Client: What is the target, and where is its site?

Consultant: It is the ribonuclease VapC from Actinomycetes. The site is a largely helical surface with both hydrophobic and charged side chains.

Client: The target sequence is: MSYLLDTNVLSETRKRQCNAGVRRWISGIDPERLHVSVITVGELGRGVARLRQRGDQEQADMFERWLDDLIDGFGSRVLSVDSRVVRGWSAQPVSRTMPTADALIAATAAVYSLTLVTRNTADFDGVGIQLVNPFDNA

The starting binder, a nanobody, is: QVQLVETGGGLVQPGGSLKLSCAASGSTDSINTMGWYRQAPGKQRELVATMFNDEPKNSEDSVKGRFTISRDNAKNTVYLQMNSLKPEDTAVYYCNAGVWYNRKLQYWGQGTQVTVSS

A model of the two together, with the target as the first chain:
Amino acid sequence: MSYLLDTNVLSETRKRQCNAGVRRWISGIDPERLHVSVITVGELGRGVARLRQRGDQEQADMFERWLDDLIDGFGSRVLSVDSRVVRGWSAQPVSRTMPTADALIAATAAVYSLTLVTRNTADFDGVGIQLVNPFDNA
Amino acid sequence: QVQLVETGGGLVQPGGSLKLSCAASGSTDSINTMGWYRQAPGKQRELVATMFNDEPKNSEDSVKGRFTISRDNAKNTVYLQMNSLKPEDTAVYYCNAGVWYNRKLQYWGQGTQVTVSS
Repeated sequence: MSYLLDTNVLSETRKRQCNAGVRRWISGIDPERLHVSVITVGELGRGVARLRQRGDQEQADMFERWLDDLIDGFGSRVLSVDSRVVRGWSAQPVSRTMPTADALIAATAAVYSLTLVTRNTADFDGVGIQLVNPFDNA
Repeated sequence: QVQLVETGGGLVQPGGSLKLSCAASGSTDSINTMGWYRQAPGKQRELVATMFNDEPKNSEDSVKGRFTISRDNAKNTVYLQMNSLKPEDTAVYYCNAGVWYNRKLQYWGQGTQVTVSS
């Protein structure tokens, strides 16, 4: 079983008091089975930008270094949005009002046959992908 | 790079105690997993205890209640307190440190011998 991690799960791992369910779930998974979307990398990068905008330069530097290490560590397990993923996105039901970033993440999970790991499983209900909420396993 | 140095091994009689130490130095900013493995002669290296972001977890039921992992956050040092030692605990004990998302960023110490015999 291979997995796609969302922004909330990755952000949780940065916390000193990381949620116990997330800690247990991550410790039980072979890292080679873990993936992230470039969309998620972008969302984390926007978080760095927001810290810099409000003047939190030390925190922004630490967050950016962590993000750079994460990108390097995942390597090829950082998944791009290519034509296959956008075709998967376009095939989703048009009646759903899902933010484009979430729809692309769901399409990535579907195209690569990954289970999406997220706190917000309700946000992805009805798109036909496997979901796991590690926060509930506390 | 990260260097790990184990200390505290030795010869002890059954029922005795030892405390192993592992000090991490170097580029430790990304390290969030530290732990202990052991390898007896002719056997595979096996997980004894690990710590993820200060959360301990023992891997082996046979050591549960006898071995306790702990950490000194100020020193980047992890400890293994071993009580009620048995001859089957005889092994080389290795410190390991790493990053949870990257199997290739794993670091190992050179090991410390623990021998439990009468």

How should I read the results?

Consultant: Every structure and outcome here is computed, not measured, and judged at the modelled interface. Residues are numbered sequentially along each chain, not by an antibody scheme.

Client: Take L105R, in the binder's CDR3. How does it compare with the start?

Consultant: The starting design has no reliable placement, so Leu105 has no known partners. The mutant is predicted to outperform it. Arg105 forms a salt bridge with the target's Asp69, a pairing leucine cannot make, which probably helps anchor the loop. This becomes the best design so far.

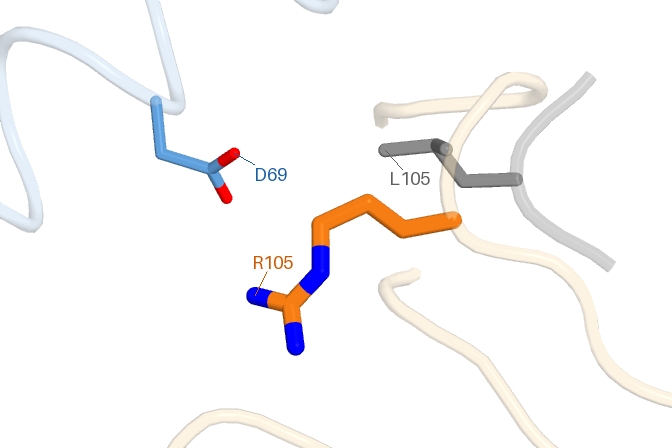
L105R beside the target's Asp69, with the old side chain gray, the new one orange and target residues blue. Here and below, any dashes link polar atoms that lie close in one sampled model; the discussion ignores those that don't recur across predictions.

Client: Should I expect Y101N, N102K and R103K together to boost binding?

Consultant: In CDR3, Tyr101 lies against the target's Asp69, Leu70 and Phe74, with a hydrogen bond to Asp69 and a backbone one to Arg77. Asn102 hydrogen-bonds to Asp69 and touches Gly73, while Arg103 forms a salt bridge with the target's Glu32. Expect a decline in predicted binding. The mutant cannot be placed reliably. Losing the aromatic ring may matter, but the three effects cannot be separated.

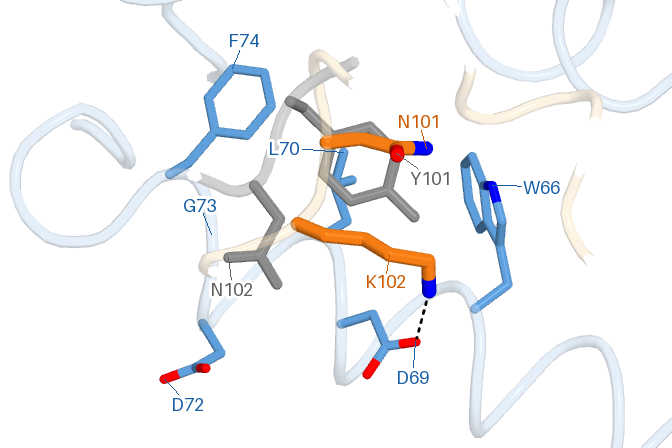
Y101N and N102K with the target's Trp66, Asp69, Leu70, Asp72, Gly73 and Phe74.

Client: How does N102G alone change binding?

Consultant: Asn102 has that hydrogen bond to the target's Asp69 and the contact with Gly73. The replacement erodes predicted binding, and the placement becomes uncertain. Glycine has no amide side chain to offer and may also loosen the loop.

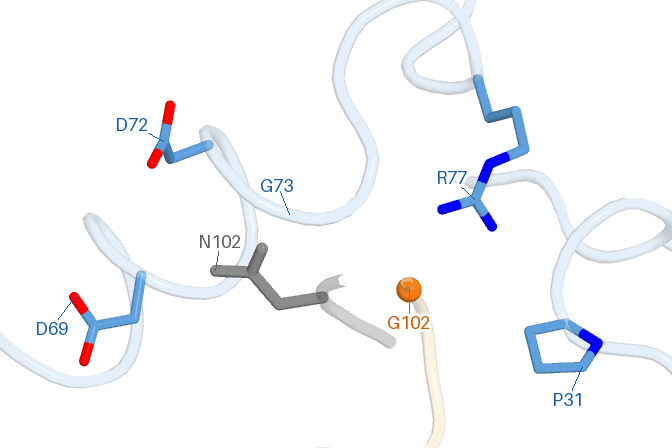
N102G with the target's Pro31, Asp69, Asp72, Gly73 and Arg77.

Client: Does Y101D gain or lose affinity?

Consultant: Tyr101 covers the target's Leu70 and Phe74 and hydrogen-bonds to Asp69. The mutant loses a great deal of predicted affinity, and no dependable binding mode emerges. A short carboxylate probably suits neither the hydrophobic patch nor the negative charge of Asp69.

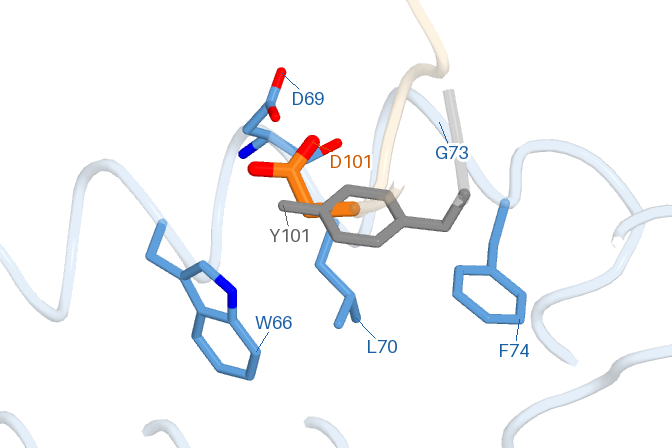
Y101D, overlaid on the earlier pose, with the target's Trp66, Asp69, Leu70, Gly73 and Phe74.

Client: How does Y101R compare with the best design so far?

Consultant: It replaces the same ring over the target's Asp69, Leu70 and Phe74. It is predicted to fall far short, with its position unresolved. Since both charges fare badly, the likely need is for an uncharged ring that covers the patch.

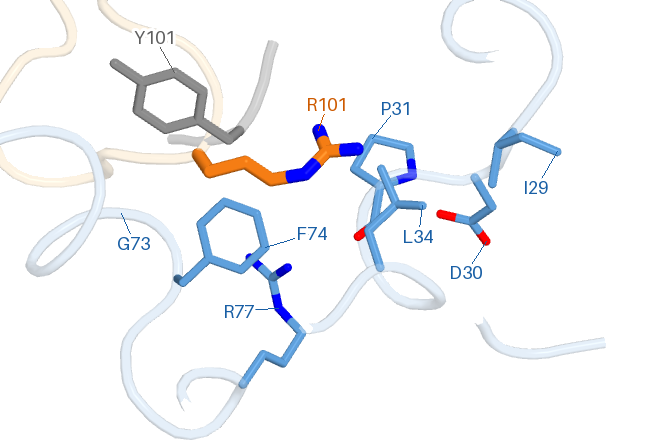
Y101R with the target's Ile29, Asp30, Pro31, Leu34, Gly73, Phe74 and Arg77.

Client: Should I expect a boost from W100F?

Consultant: Trp100, in CDR3, nestles among the target's Leu10, Thr13, Ile26, Leu34 and Phe74. No, a decline is predicted, and the model no longer settles on a placement. Phenylalanine is aromatic too, but probably too small to fill this hydrophobic pocket.

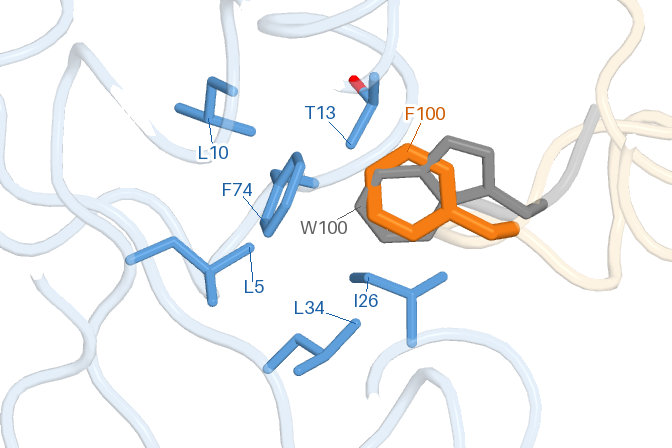
W100F with the target's Leu5, Leu10, Thr13, Ile26, Leu34 and Phe74.

Client: What do K57R, Y101W and K104I do together?

Consultant: Lys57, in CDR2, only grazes the target's Ser27 and Gly28. Tyr101 sits on the Leu70 and Phe74 patch, and Lys104, in CDR3, forms a salt bridge with the target's Asp72. The set sharply erodes predicted binding and leaves no trustworthy pose. Isoleucine cannot keep the salt bridge, and tryptophan may crowd the patch, but neither is tested alone.

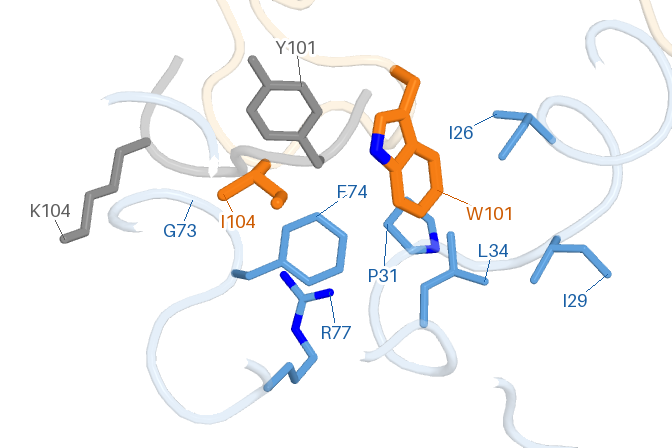
Y101W and K104I, overlaid on the earlier pose, with the target's Ile26, Ile29, Pro31, Leu34, Gly73, Phe74 and Arg77.

Client: Does W100L gain or lose affinity?

Consultant: Trp100 occupies the target's pocket between Leu10, Ile26, Leu34 and Phe74. The mutant loses predicted affinity, and its docking is uncertain. Hydrophobic character alone seems insufficient without tryptophan's broad surface.

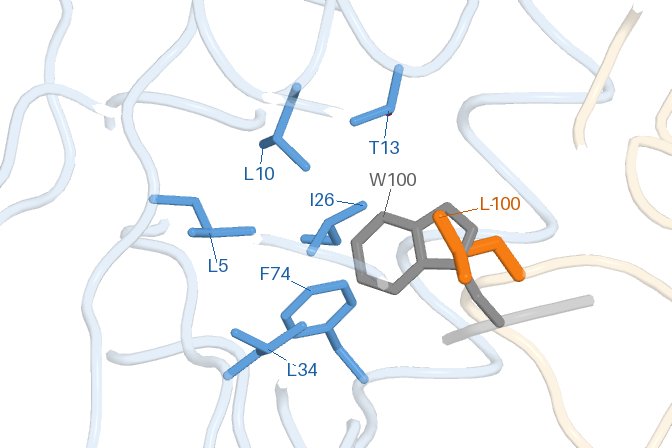
W100L with the target's Leu5, Leu10, Thr13, Ile26, Leu34 and Phe74.

Client: How does the mutant with E55F, V99I and W100S compare?

Consultant: Glu55, in CDR2, forms salt bridges with the target's Arg23 and Arg24. Val99, in CDR3, just brushes Asp69, and Trp100 fills the pocket. The mutant is predicted to fall far short and has no reliable placement. It gives up both the acidic partner for the arginines and the large ring, and either could contribute.

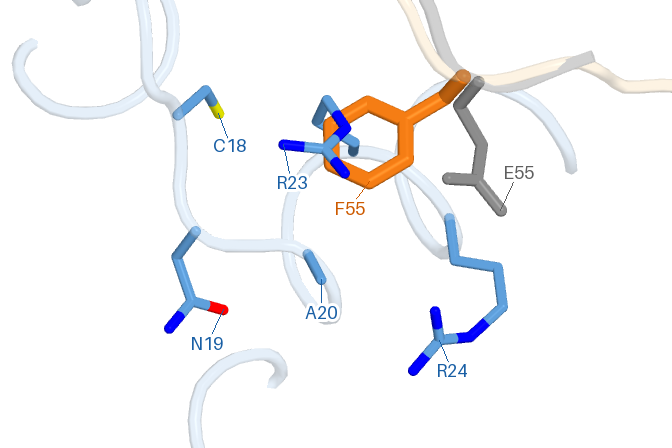
E55F, overlaid on the earlier pose, with the target's Cys18, Asn19, Ala20, Arg23 and Arg24.

Client: Should I expect E55T, W100H and N102K to boost binding?

Consultant: The old residues pair with the target's arginines, fill its pocket and hydrogen-bond to its Asp69, respectively. No, expect a steep decline in predicted binding, again without a settled pose. Histidine is smaller and more polar than tryptophan, which plausibly hurts, though the other replacements may share the blame. The best design so far still carries only L105R.

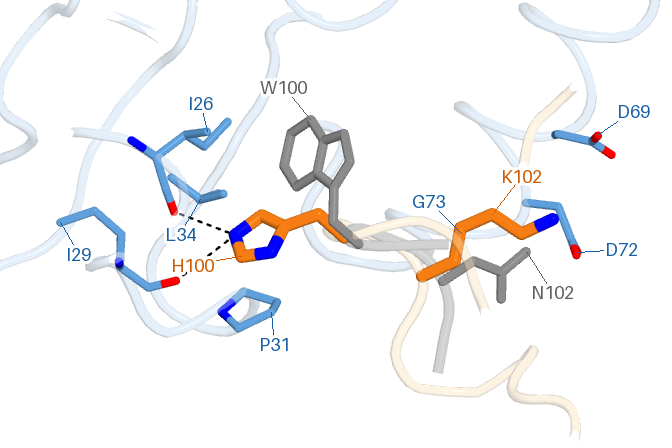
W100H and N102K with the target's Ile26, Ile29, Pro31, Leu34, Asp69, Asp72 and Gly73.

Client: How does N53L change binding?

Consultant: Asn53, in CDR2, makes only glancing contact with the target's Thr13, Lys15 and Cys18. The replacement boosts predicted binding. Leu53 rests against the target's Arg23 and makes a backbone hydrogen bond with it. The binder shifts, so its Phe52 trades Arg23 for Ser27 and its Asp29 gains a salt bridge with the target's Arg65. Leucine probably suits the hydrocarbon stretch of the arginine side chain. N53L is carried forward.

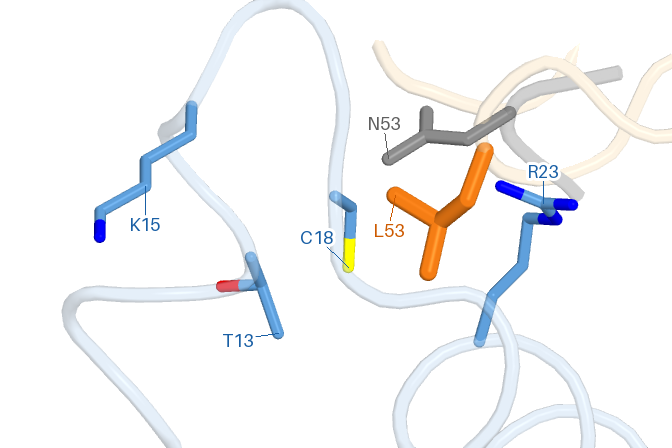
N53L with the target's Thr13, Lys15, Cys18 and Arg23.

Client: Does F52N gain or lose affinity?

Consultant: Phe52, in CDR2, now leans on the target's Ile26 and Ser27. The mutant loses predicted affinity. Asn52 finds no lasting partner, and the binder moves. Its Asp29 swaps the target's Arg65 for Arg23 and Cys18, while Leu53 and Glu55 stop resting against Arg23. A nonpolar side chain here probably helps keep CDR2 seated.

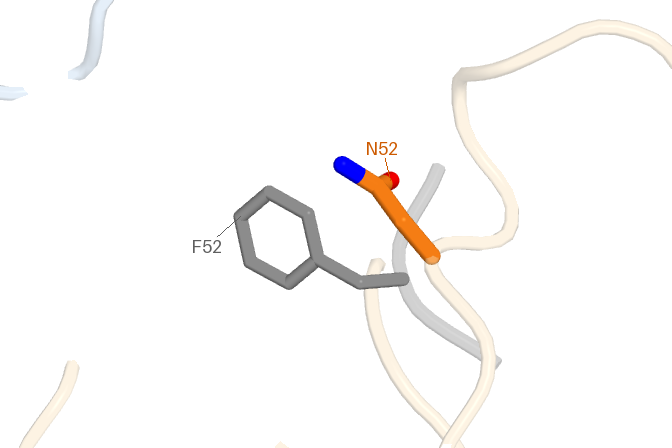
F52N, with the old binder overlaid on the new pose and no target residue near enough to draw.

Client: How does W100I compare with the best design so far?

Consultant: In that design, Trp100 reaches the target's Leu5 as well as Leu10, Thr13, Ile26, Leu34 and Phe74. The mutant is predicted to fall far short and cannot be positioned with confidence. Short, branched isoleucine likely leaves much of the pocket empty.

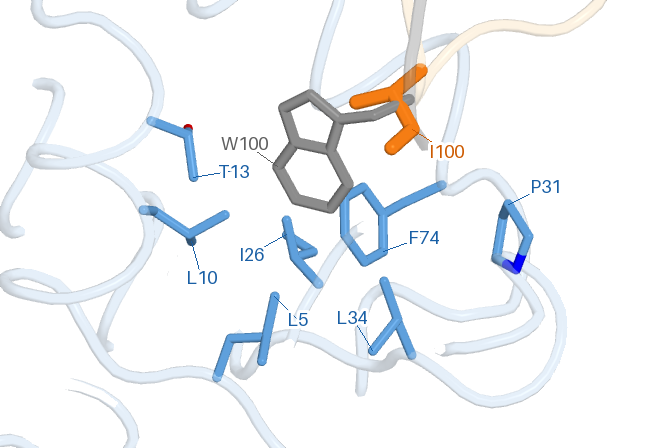
W100I with the target's Leu5, Leu10, Thr13, Ile26, Pro31, Leu34 and Phe74.

Client: Should I expect a boost from W100E?

Consultant: It replaces the tryptophan in that same pocket. No, a large decline is predicted, with no convincing placement. Glutamate lacks the ring's bulk, and burying its charge among hydrophobic residues would probably be costly.

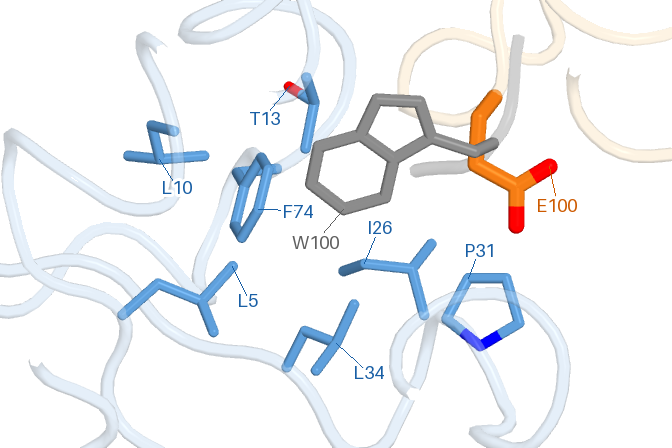
W100E with the target's Leu5, Leu10, Thr13, Ile26, Pro31, Leu34 and Phe74.

Client: How does F52I change binding?

Consultant: Phe52 contacts the target's Ile26 and Ser27. The replacement boosts predicted binding. Ile52 keeps Ser27, while the binder's Leu53 now reaches Ile26 and its Glu55 lies against Arg24 and Ser27. The Asp29 salt bridge, Trp100's contact with Leu5 and Tyr101's backbone bond to Arg77 are lost. A smaller side chain that is still nonpolar may let CDR2 settle closer. F52I is kept.

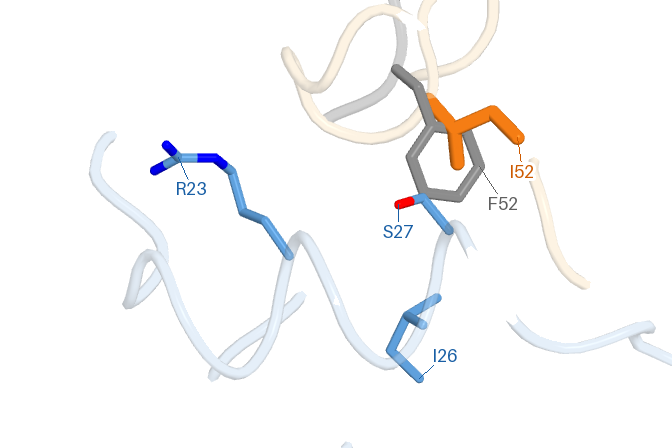
F52I with the target's Arg23, Ile26 and Ser27.

Client: Do D29T, I52T and E55D together gain or lose affinity?

Consultant: Asp29, in CDR1, now only skims the target's Met62 and Arg65. Ile52 touches Ser27, and Glu55 lies along Arg23, Arg24 and Ser27, with a salt bridge to Arg23. The mutant loses predicted affinity. The binder shifts, leaving Thr29 faintly touching the target's Thr13, Lys15 and Arg16, and Thr52 and Asp55 without stable partners. Leu53 loses its hold on Thr13, Arg23 and Ile26, though Trp100 regains Leu5. Aspartate may be too short and threonine too polar, but the effects are entangled.

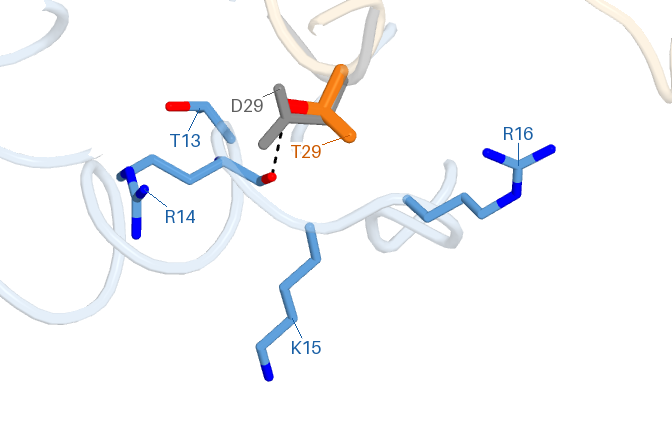
D29T, with the old binder overlaid on the new pose, near the target's Thr13, Arg14, Lys15 and Arg16.

Client: How does the mutant with S30N, D54G and V99F compare?

Consultant: Ser30, in CDR1, has no consistent target contact. Asp54, in CDR2, grazes the target's Arg16 and Arg23, and Val99 grazes Asp69. The mutant is predicted to outperform the best design so far. Asn30 hydrogen-bonds to the backbone of the target's Met62 and rests on Trp66, while Gly54 and Phe99 make no persistent contact. Asp29 regains its salt bridge with Arg65, although Tyr101 and Asn102 each lose a hydrogen bond to Asp69. A firmer CDR1 grip may explain the gain, but no single replacement can be credited. All three are kept.

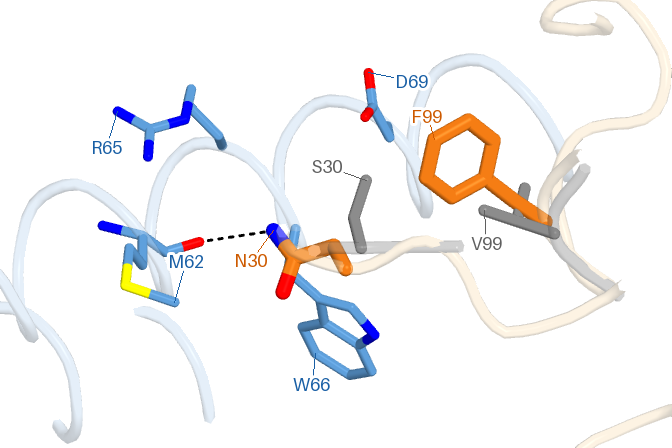
S30N and V99F with the target's Met62, Arg65, Trp66 and Asp69.

Client: Which design is best overall?

Consultant: That last mutant, carrying S30N, F52I, N53L, D54G, V99F and L105R. It is predicted to bind far better than the start, with a confidently modelled interface.

Its sequence is: QVQLVETGGGLVQPGGSLKLSCAASGSTDNINTMGWYRQAPGKQRELVATMILGEPKNSEDSVKGRFTISRDNAKNTVYLQMNSLKPEDTAVYYCNAGFWYNRKRQYWGQGTQVTVSS

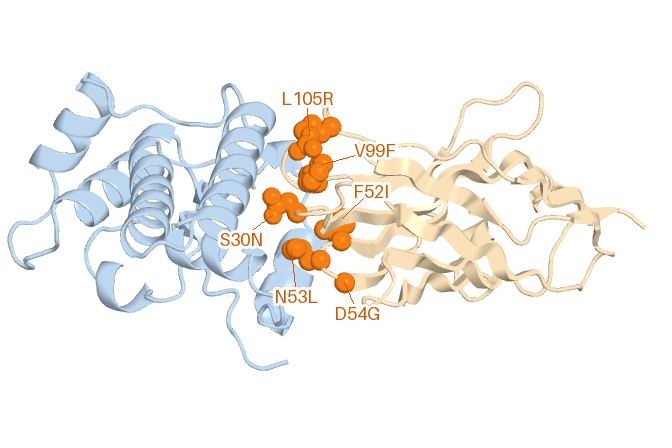
The final complex, with the target pale blue, the binder pale orange and side chains that differ from the start as orange spheres.

Client: What does this target want from a binder?

Consultant: The predictions favor a hydrophobic centre ringed by complementary charges. In CDR3, they favor Trp100 in the target's pocket of Leu10, Thr13, Ile26, Leu34 and Phe74, and Tyr101 across Trp66, Leu70 and Phe74. Beside these, the binder's Asn102 supplies hydrogen bonds, while its Lys104 and Arg105 pair with the target's Asp72 and Asp69.

In CDR2, they favor aliphatic residues, with Ile52 against the target's Ser27 and Leu53 against Thr13, Arg23 and Ile26. The binder's Glu55 pairs with Arg23, and in CDR1 its Asp29 and Asn30 engage the target's Met62, Arg65 and Trp66, though these three positions are never varied alone.

The predictions disfavor smaller or charged residues at binder position 100, either charge at 101, glycine at 102 and a small polar side chain at 52.